The starting design is a 90-residue minibinder that lays two helices across a mostly helical face of its target, Pas23. All structures and outcomes here are computed, and no experiment backs any statement about binding.

Target sequence: MPLGTPVDPAFVLGTREHAERLTEGRHAGVQAALQWLAFSHLPEDLQRFSRPFYQTAAELLIEITVDSPELTTALNSLVEAKDWAVRAGIRAKHGRPGPVARPATVVNPPLFEEPGQ

Starting binder: MSRRERREARMEELRAEIRMYTRVIRQLIRNIGVGIDLYQDAVDNAGGDDDDEEVVEEFRILLVEDIGQLGDSIALLIAAIIELRELEAQ

The binder's first helix runs from the target's Pro69 past Asn76 and Glu80 to Trp84. Its second helix begins with acidic residues beside the target's Lys93, His94 and Arg96, crosses Ile90 and Val86, and continues over Trp36 to Ala28. Each step below is compared with the parent, the best design so far.

What does p.Phe59Tyr do in the second helix? Predicted affinity is essentially unchanged. Either ring rests against the target's Ile90, and the added hydroxyl finds no steady partner. The parent stays.

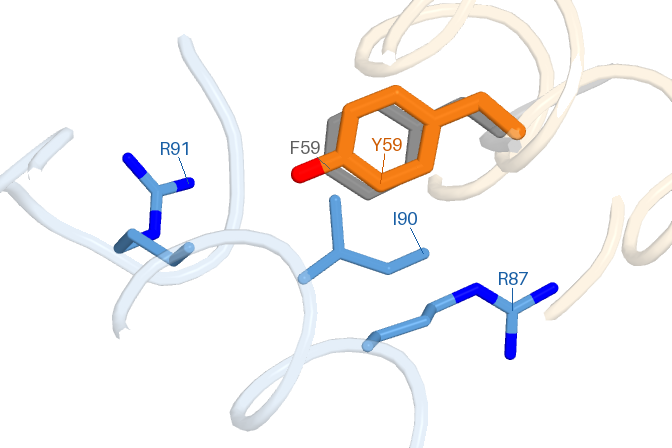
The p.Phe59Tyr site with the target's Arg87, Ile90 and Arg91; the old side chain is gray, the new one orange and target residues blue. These views use one predicted model apiece and draw its polar contacts as dashes; the text goes by what most predictions agree on, which may be fewer bonds.

How does p.Glu58Phe/p.Arg60His compare? It scores about level, and the parent is kept. The binder's Glu58 lies against the target's Leu46 and Ile90, forms a salt bridge with Lys93 and hydrogen-bonds to His94. Phenylalanine gives up the polar links but extends the packing to Pro43 and Asp45, which may compensate. Position 60 has no steady target contact with either residue.

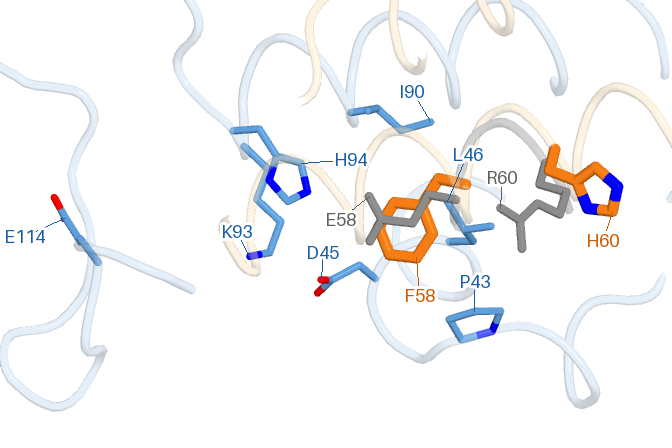
The p.Glu58Phe/p.Arg60His substitutions, with target residues including Pro43, Leu46, Ile90, Lys93 and His94.

What comes of p.Asn31Arg/p.Asp41Glu/p.Gly68Gln? There is no clear predicted gain or loss, so none is retained. Like the asparagine before it, the binder's Arg31 touches the target's Trp84. It adds salt bridges to Glu80 and Asp83, but also brings its positive charge near Arg87, and bridges to the target's Lys82 and Arg96 disappear elsewhere. These effects may cancel. Neither Glu41 nor Gln68 engages the target.

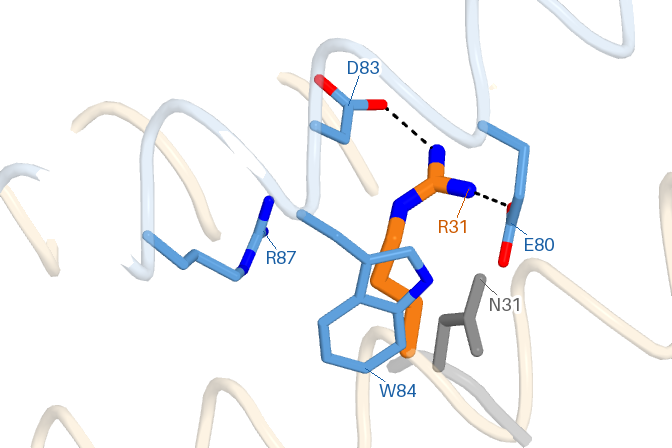
The p.Asn31Arg site with the target's Glu80, Asp83, Trp84 and Arg87.

What happens with p.Tyr21Met/p.Leu76Gln? The pair is expected to reduce affinity and is dropped. The binder's Leu76 sits against the target's Ala28, a small nonpolar contact that polar glutamine only grazes. Tyr21 brushes the target's Gly29, Thr72 and Asn76, whereas methionine makes no lasting contact. The binder's Glu17 also loses its hydrogen bond to the target's His27. Either substitution could have loosened this end of the interface.

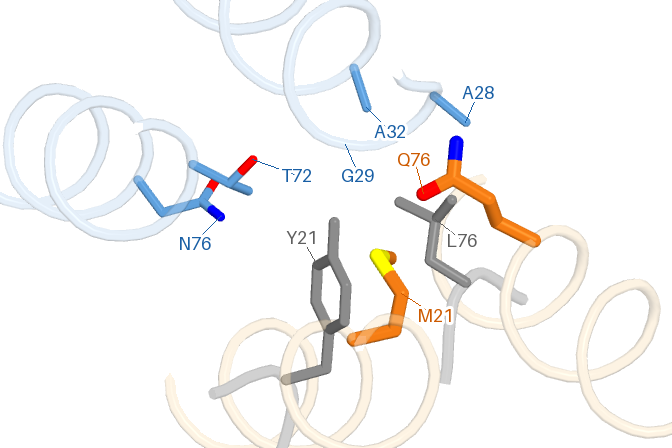
The p.Leu76Gln/p.Tyr21Met substitutions with the target's Ala28, Gly29, Ala32, Thr72 and Asn76.

Does p.Ala16Met make a difference? By the score, hardly any. Alanine already meets the target's Pro69, and the longer methionine reaches no further partner, so the parent stands.

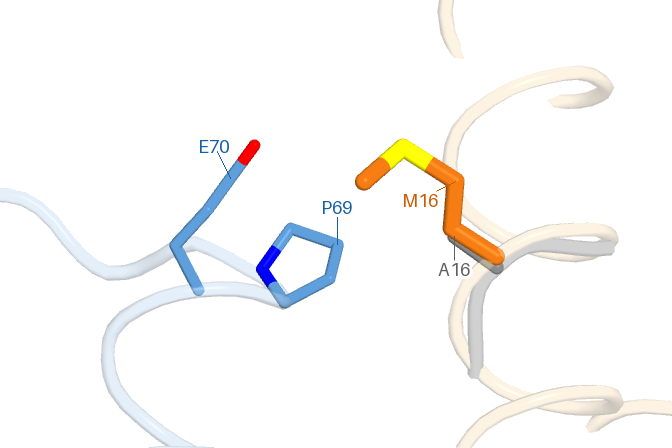
The p.Ala16Met site with the target's Pro69 and Glu70.

How does the complex respond to p.Glu58Pro? This substitution is predicted to destabilize it and is discarded. Proline still touches the target's Leu46 and Ile90, but the links to Lys93 and His94 go, as do neighboring ones from the binder's Asp51 and Glu54. Since phenylalanine was tolerated here, the missing charge alone is an unlikely explanation. Proline offers less packing surface and lacks the backbone NH that a helix uses, so it may disturb the whole local arrangement.

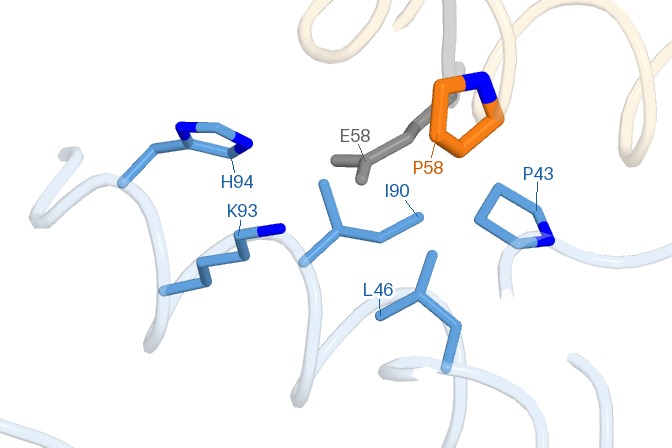
The p.Glu58Pro site with the target's Pro43, Leu46, Ile90, Lys93 and His94.

What about p.Glu54Asp, one turn earlier? Predicted affinity holds steady, and the parent remains. The shorter acid loses its salt bridge to the target's Lys93 and only skims His94, but it also withdraws from the like-charged Asp45. Meanwhile the binder's Val55 gains contact with the target's Ile90. It looks like an even trade.

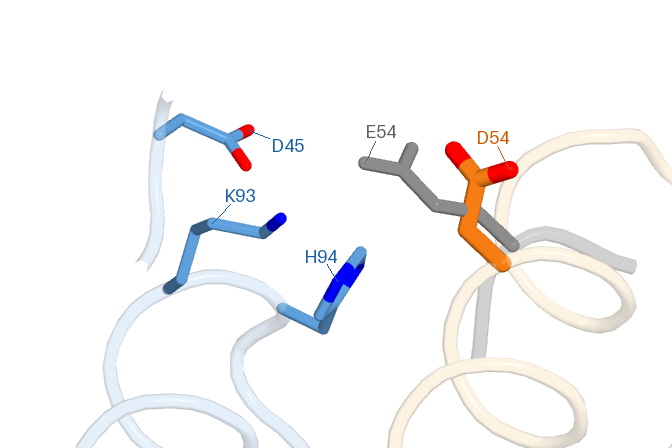
The p.Glu54Asp site with the target's Asp45, Lys93 and His94.

Where does p.Gly47Leu/p.Arg60Phe/p.Glu65His lead? The result is a predicted loss, and the set is left behind. The binder's Glu65 hydrogen-bonds to the target's His41 and pairs with Lys82 while lying against Trp36. Histidine keeps only the Trp36 contact, which makes it the natural suspect. Positions 47 and 60 stay clear of the target, although replacing a flexible loop glycine could affect the binder's own fold.

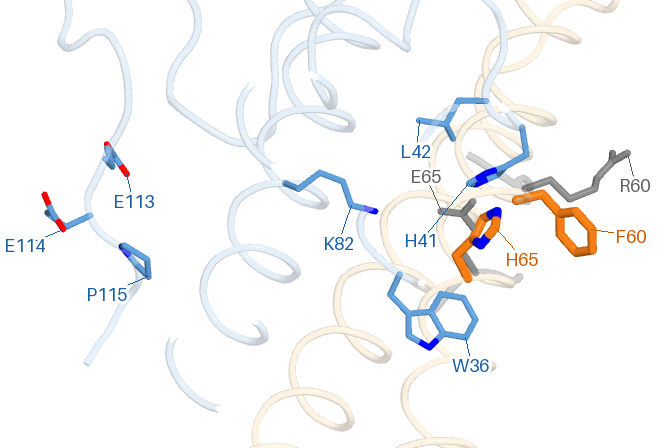
The p.Glu65His/p.Arg60Phe substitutions, with target residues including Trp36, His41, Leu42 and Lys82.

What is the effect of p.Glu13Ser/p.Val43Ala/p.Asp51Glu? The design ties with the parent, which is kept. Serine at 13 has only a faint contact with the target's Pro69, and position 43 is off the interface. Glutamate at 51 preserves the hydrogen bond to the target's His94 but loses the salt bridge to Arg96. These peripheral contacts seem to have some slack.

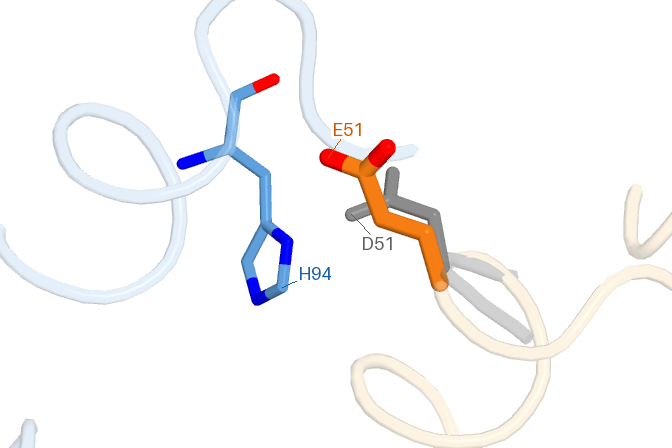
The p.Asp51Glu site with the target's His94, the old binder overlaid on the new pose.

How does p.Asp72Trp fare? It is inferior by the score and goes no further. The binder's Asp72 both touches and hydrogen-bonds to the target's Trp36. Tryptophan keeps the touch and reaches Ala32, but forfeits the bond. A carboxylate is a good acceptor for an indole NH, and extra nonpolar surface apparently cannot replace it.

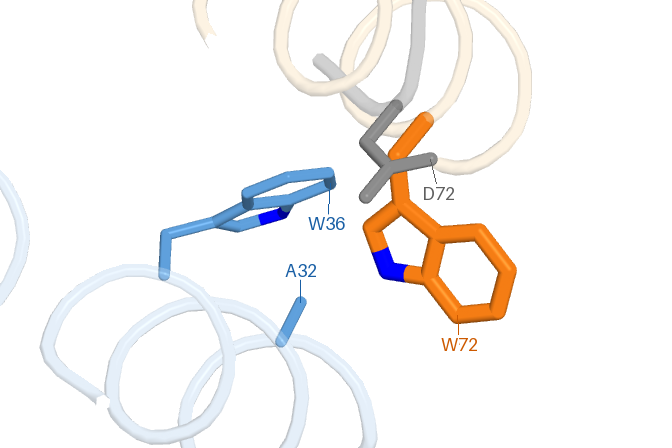
The p.Asp72Trp site with the target's Ala32 and Trp36.

What follows from p.Leu62Val, in the middle of the second helix? It is expected to enhance affinity, and this design becomes the parent. Leucine contacts the target's Val86, Arg87 and Ile90, while valine keeps the first two and exchanges Ile90 for Asp83. On either side, the binder's Phe59 now reaches the target's Arg91, and Gln69 reaches Val79. The smaller side chain may let the helix settle more snugly.

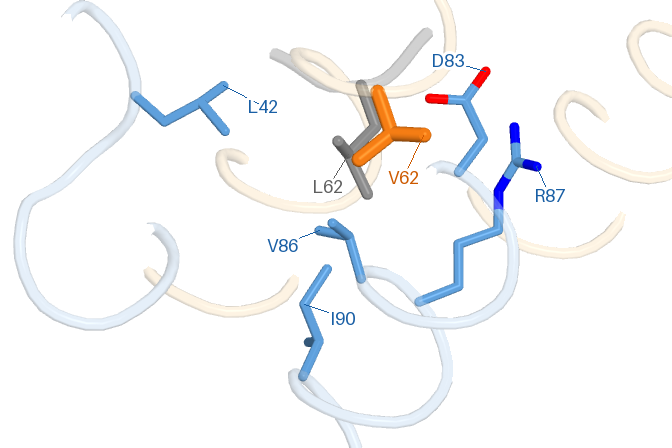
The p.Leu62Val site with the target's Leu42, Asp83, Val86, Arg87 and Ile90.

What does p.Tyr21Val/p.Glu58Gln/p.Leu76Phe bring? It brings a large predicted loss, so the Val62 parent stays. Glutamine at 58 hydrogen-bonds to the target's Asp45 and His94 but cannot form the Lys93 salt bridge. Valine at 21 loses the tyrosine's light contacts, and phenylalanine at 76 still meets the target's Ala28. The binder's Val62 also slips off the target's Asp83 and Val86, suggesting a wider shift that cannot be pinned on one substitution.

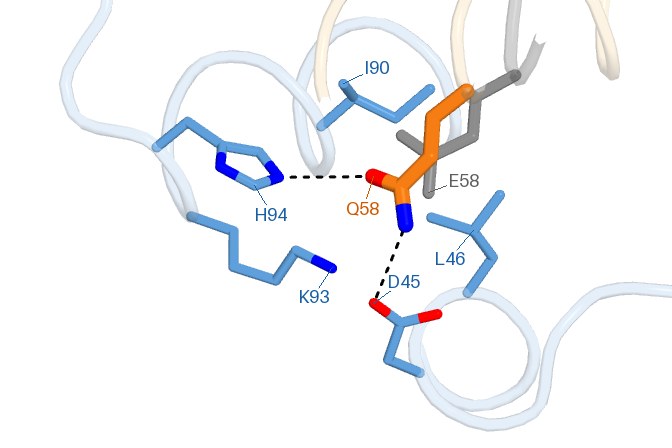
The p.Glu58Gln site with the target's Asp45, Leu46, Ile90, Lys93 and His94.

How does p.Gln27Lys/p.Val55Asn/p.Gln69Phe turn out? The combination is predicted to stabilize the complex, and all three carry forward. Lysine at 27 replaces a hydrogen bond to the target's Glu80 with a salt bridge. Phenylalanine at 69 gives up a hydrogen bond to the target's Asn76 but lies against that residue, Trp36 and Val79, a largely nonpolar patch suited to a ring. Asparagine at 55 keeps valine's contacts with His94 and Arg96. The charge pair and the ring are both plausible contributors, but neither is tested alone.

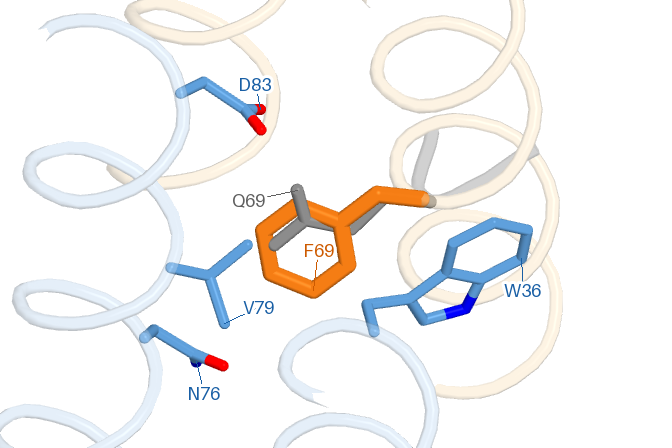
The p.Gln69Phe site with the target's Trp36, Asn76, Val79 and Asp83.

What happens when p.Asp66Glu/p.Phe69Trp is added? The design is superior by the score and takes over as the parent. Tryptophan retains the contacts with the target's Trp36, Asn76 and Val79 and extends to Glu80. Glutamate at 66 keeps the salt bridge to the target's Arg87 and now also rests against Asp83, despite their like charges. The binder's Phe59 loses touch with the target's Arg91. Both larger side chains may fill the interface better, though their shares cannot be separated.

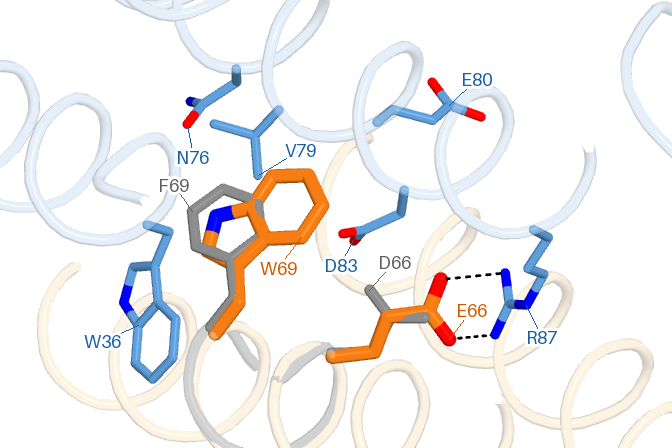
The p.Phe69Trp/p.Asp66Glu substitutions with the target's Trp36, Asn76, Val79, Glu80, Asp83 and Arg87.

How does p.Arg23Thr/p.Glu54Tyr/p.Glu58Gln measure up? It is expected to reduce affinity and is not adopted. Tyrosine at 54 hydrogen-bonds to the target's Asp45, and glutamine at 58 still touches Leu46 and Ile90, but both positions lose their links to Lys93 and His94. The binder's Asp51 also parts from the target's Arg96, while position 23 loses only a glancing contact with Thr73. Earlier steps tolerated losing either bridge to Lys93, so removing both acids at once may be too much.

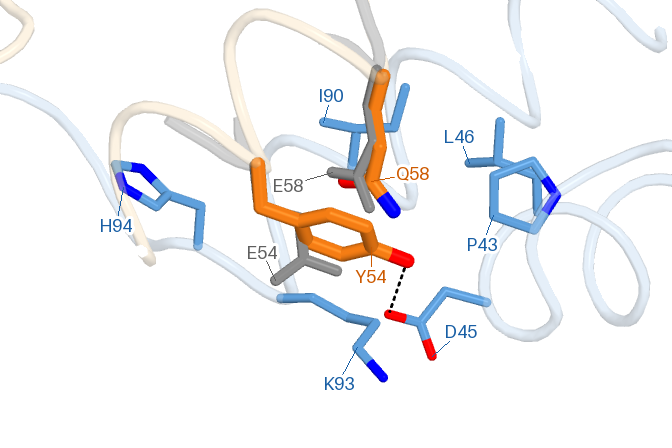
The p.Glu58Gln/p.Glu54Tyr substitutions, with target residues including Asp45, Leu46, Ile90, Lys93 and His94.

What results from p.Leu38Met/p.Glu66Arg? The pair is predicted to destabilize the complex severely, and the parent is kept. Arginine at 66 pairs with the target's Asp83 but abandons the salt bridge to Arg87. Methionine at 38 touches Arg87 where leucine touched Trp84, and the binder's Lys27 and Asn31 lose packing and a hydrogen bond, respectively, with the target's Glu80. Reversing the charge may unsettle this tight cluster, though the methionine could share responsibility.

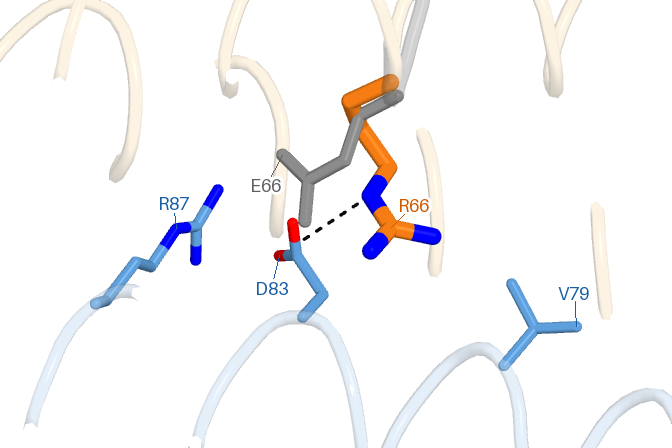
The p.Glu66Arg site with the target's Val79, Asp83 and Arg87.

What does p.Glu65Asp/p.Asp72Ile do? The outcome is a predicted loss, and neither substitution is kept. Aspartate at 65 holds on to the target's Lys82 and gains hydrogen bonds to Trp36, but loses His41 and sits near the like-charged Asp83. Isoleucine at 72 cannot hydrogen-bond to Trp36, echoing the earlier tryptophan at this position. Between them, the binder's Trp69 moves from the target's Asn76 and Glu80 toward Ala32 and Ala33, perhaps a poorer seat for the ring.

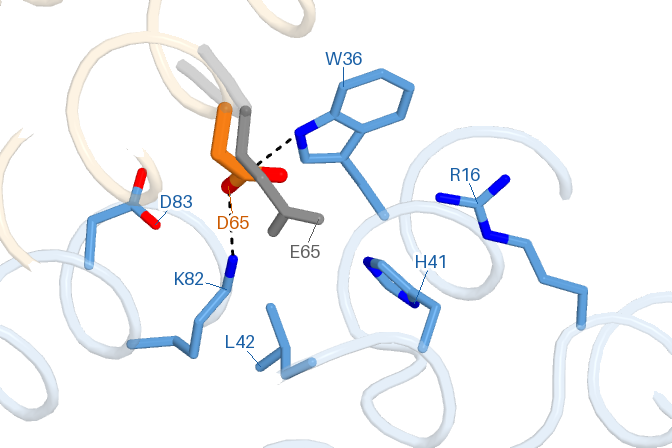
The p.Glu65Asp site, with target residues including Trp36, His41, Lys82 and Asp83.

The best design overall carries p.Gln27Lys/p.Val55Asn/p.Leu62Val/p.Asp66Glu/p.Gln69Trp. It is far superior to the start by the score, and its interface is predicted with confidence.

Final binder: MSRRERREARMEELRAEIRMYTRVIRKLIRNIGVGIDLYQDAVDNAGGDDDDEENVEEFRIVLVEEIGWLGDSIALLIAAIIELRELEAQ

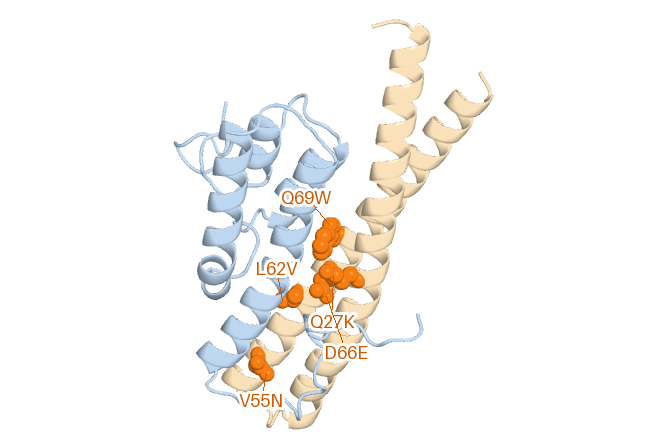
The whole final complex, with the target pale blue, the binder pale orange and side chains that differ from the start as orange spheres.

For Pas23, the predictions favor a close fit along the middle of the binder's second helix. That means a compact valine at 62 against the target's Asp83, Val86 and Arg87, and a large aromatic at 69 over Trp36, Asn76 and Val79. They also favor matched polar partners: lysine at 27 for the target's Glu80, glutamate at 66 for Arg87, glutamate at 65 for His41 and Lys82, and aspartate at 72 for Trp36. Of the retained substitutions, only Val62 is tested alone.

At the ends of the interface, the predictions support keeping acids near the target's Lys93, His94 and Arg96, with a side chain at 58 that covers Leu46 and Ile90. The binder's Tyr21 and Leu76 are also best left in place, although they are only ever changed together. Positions 13, 16 and 59 look more forgiving.

The predictions argue against proline at 58 and hydrophobic replacements for Asp72. With less certainty, because other substitutions come along, they also argue against arginine at 66, histidine or aspartate at 65, and neutralizing 54 and 58 together.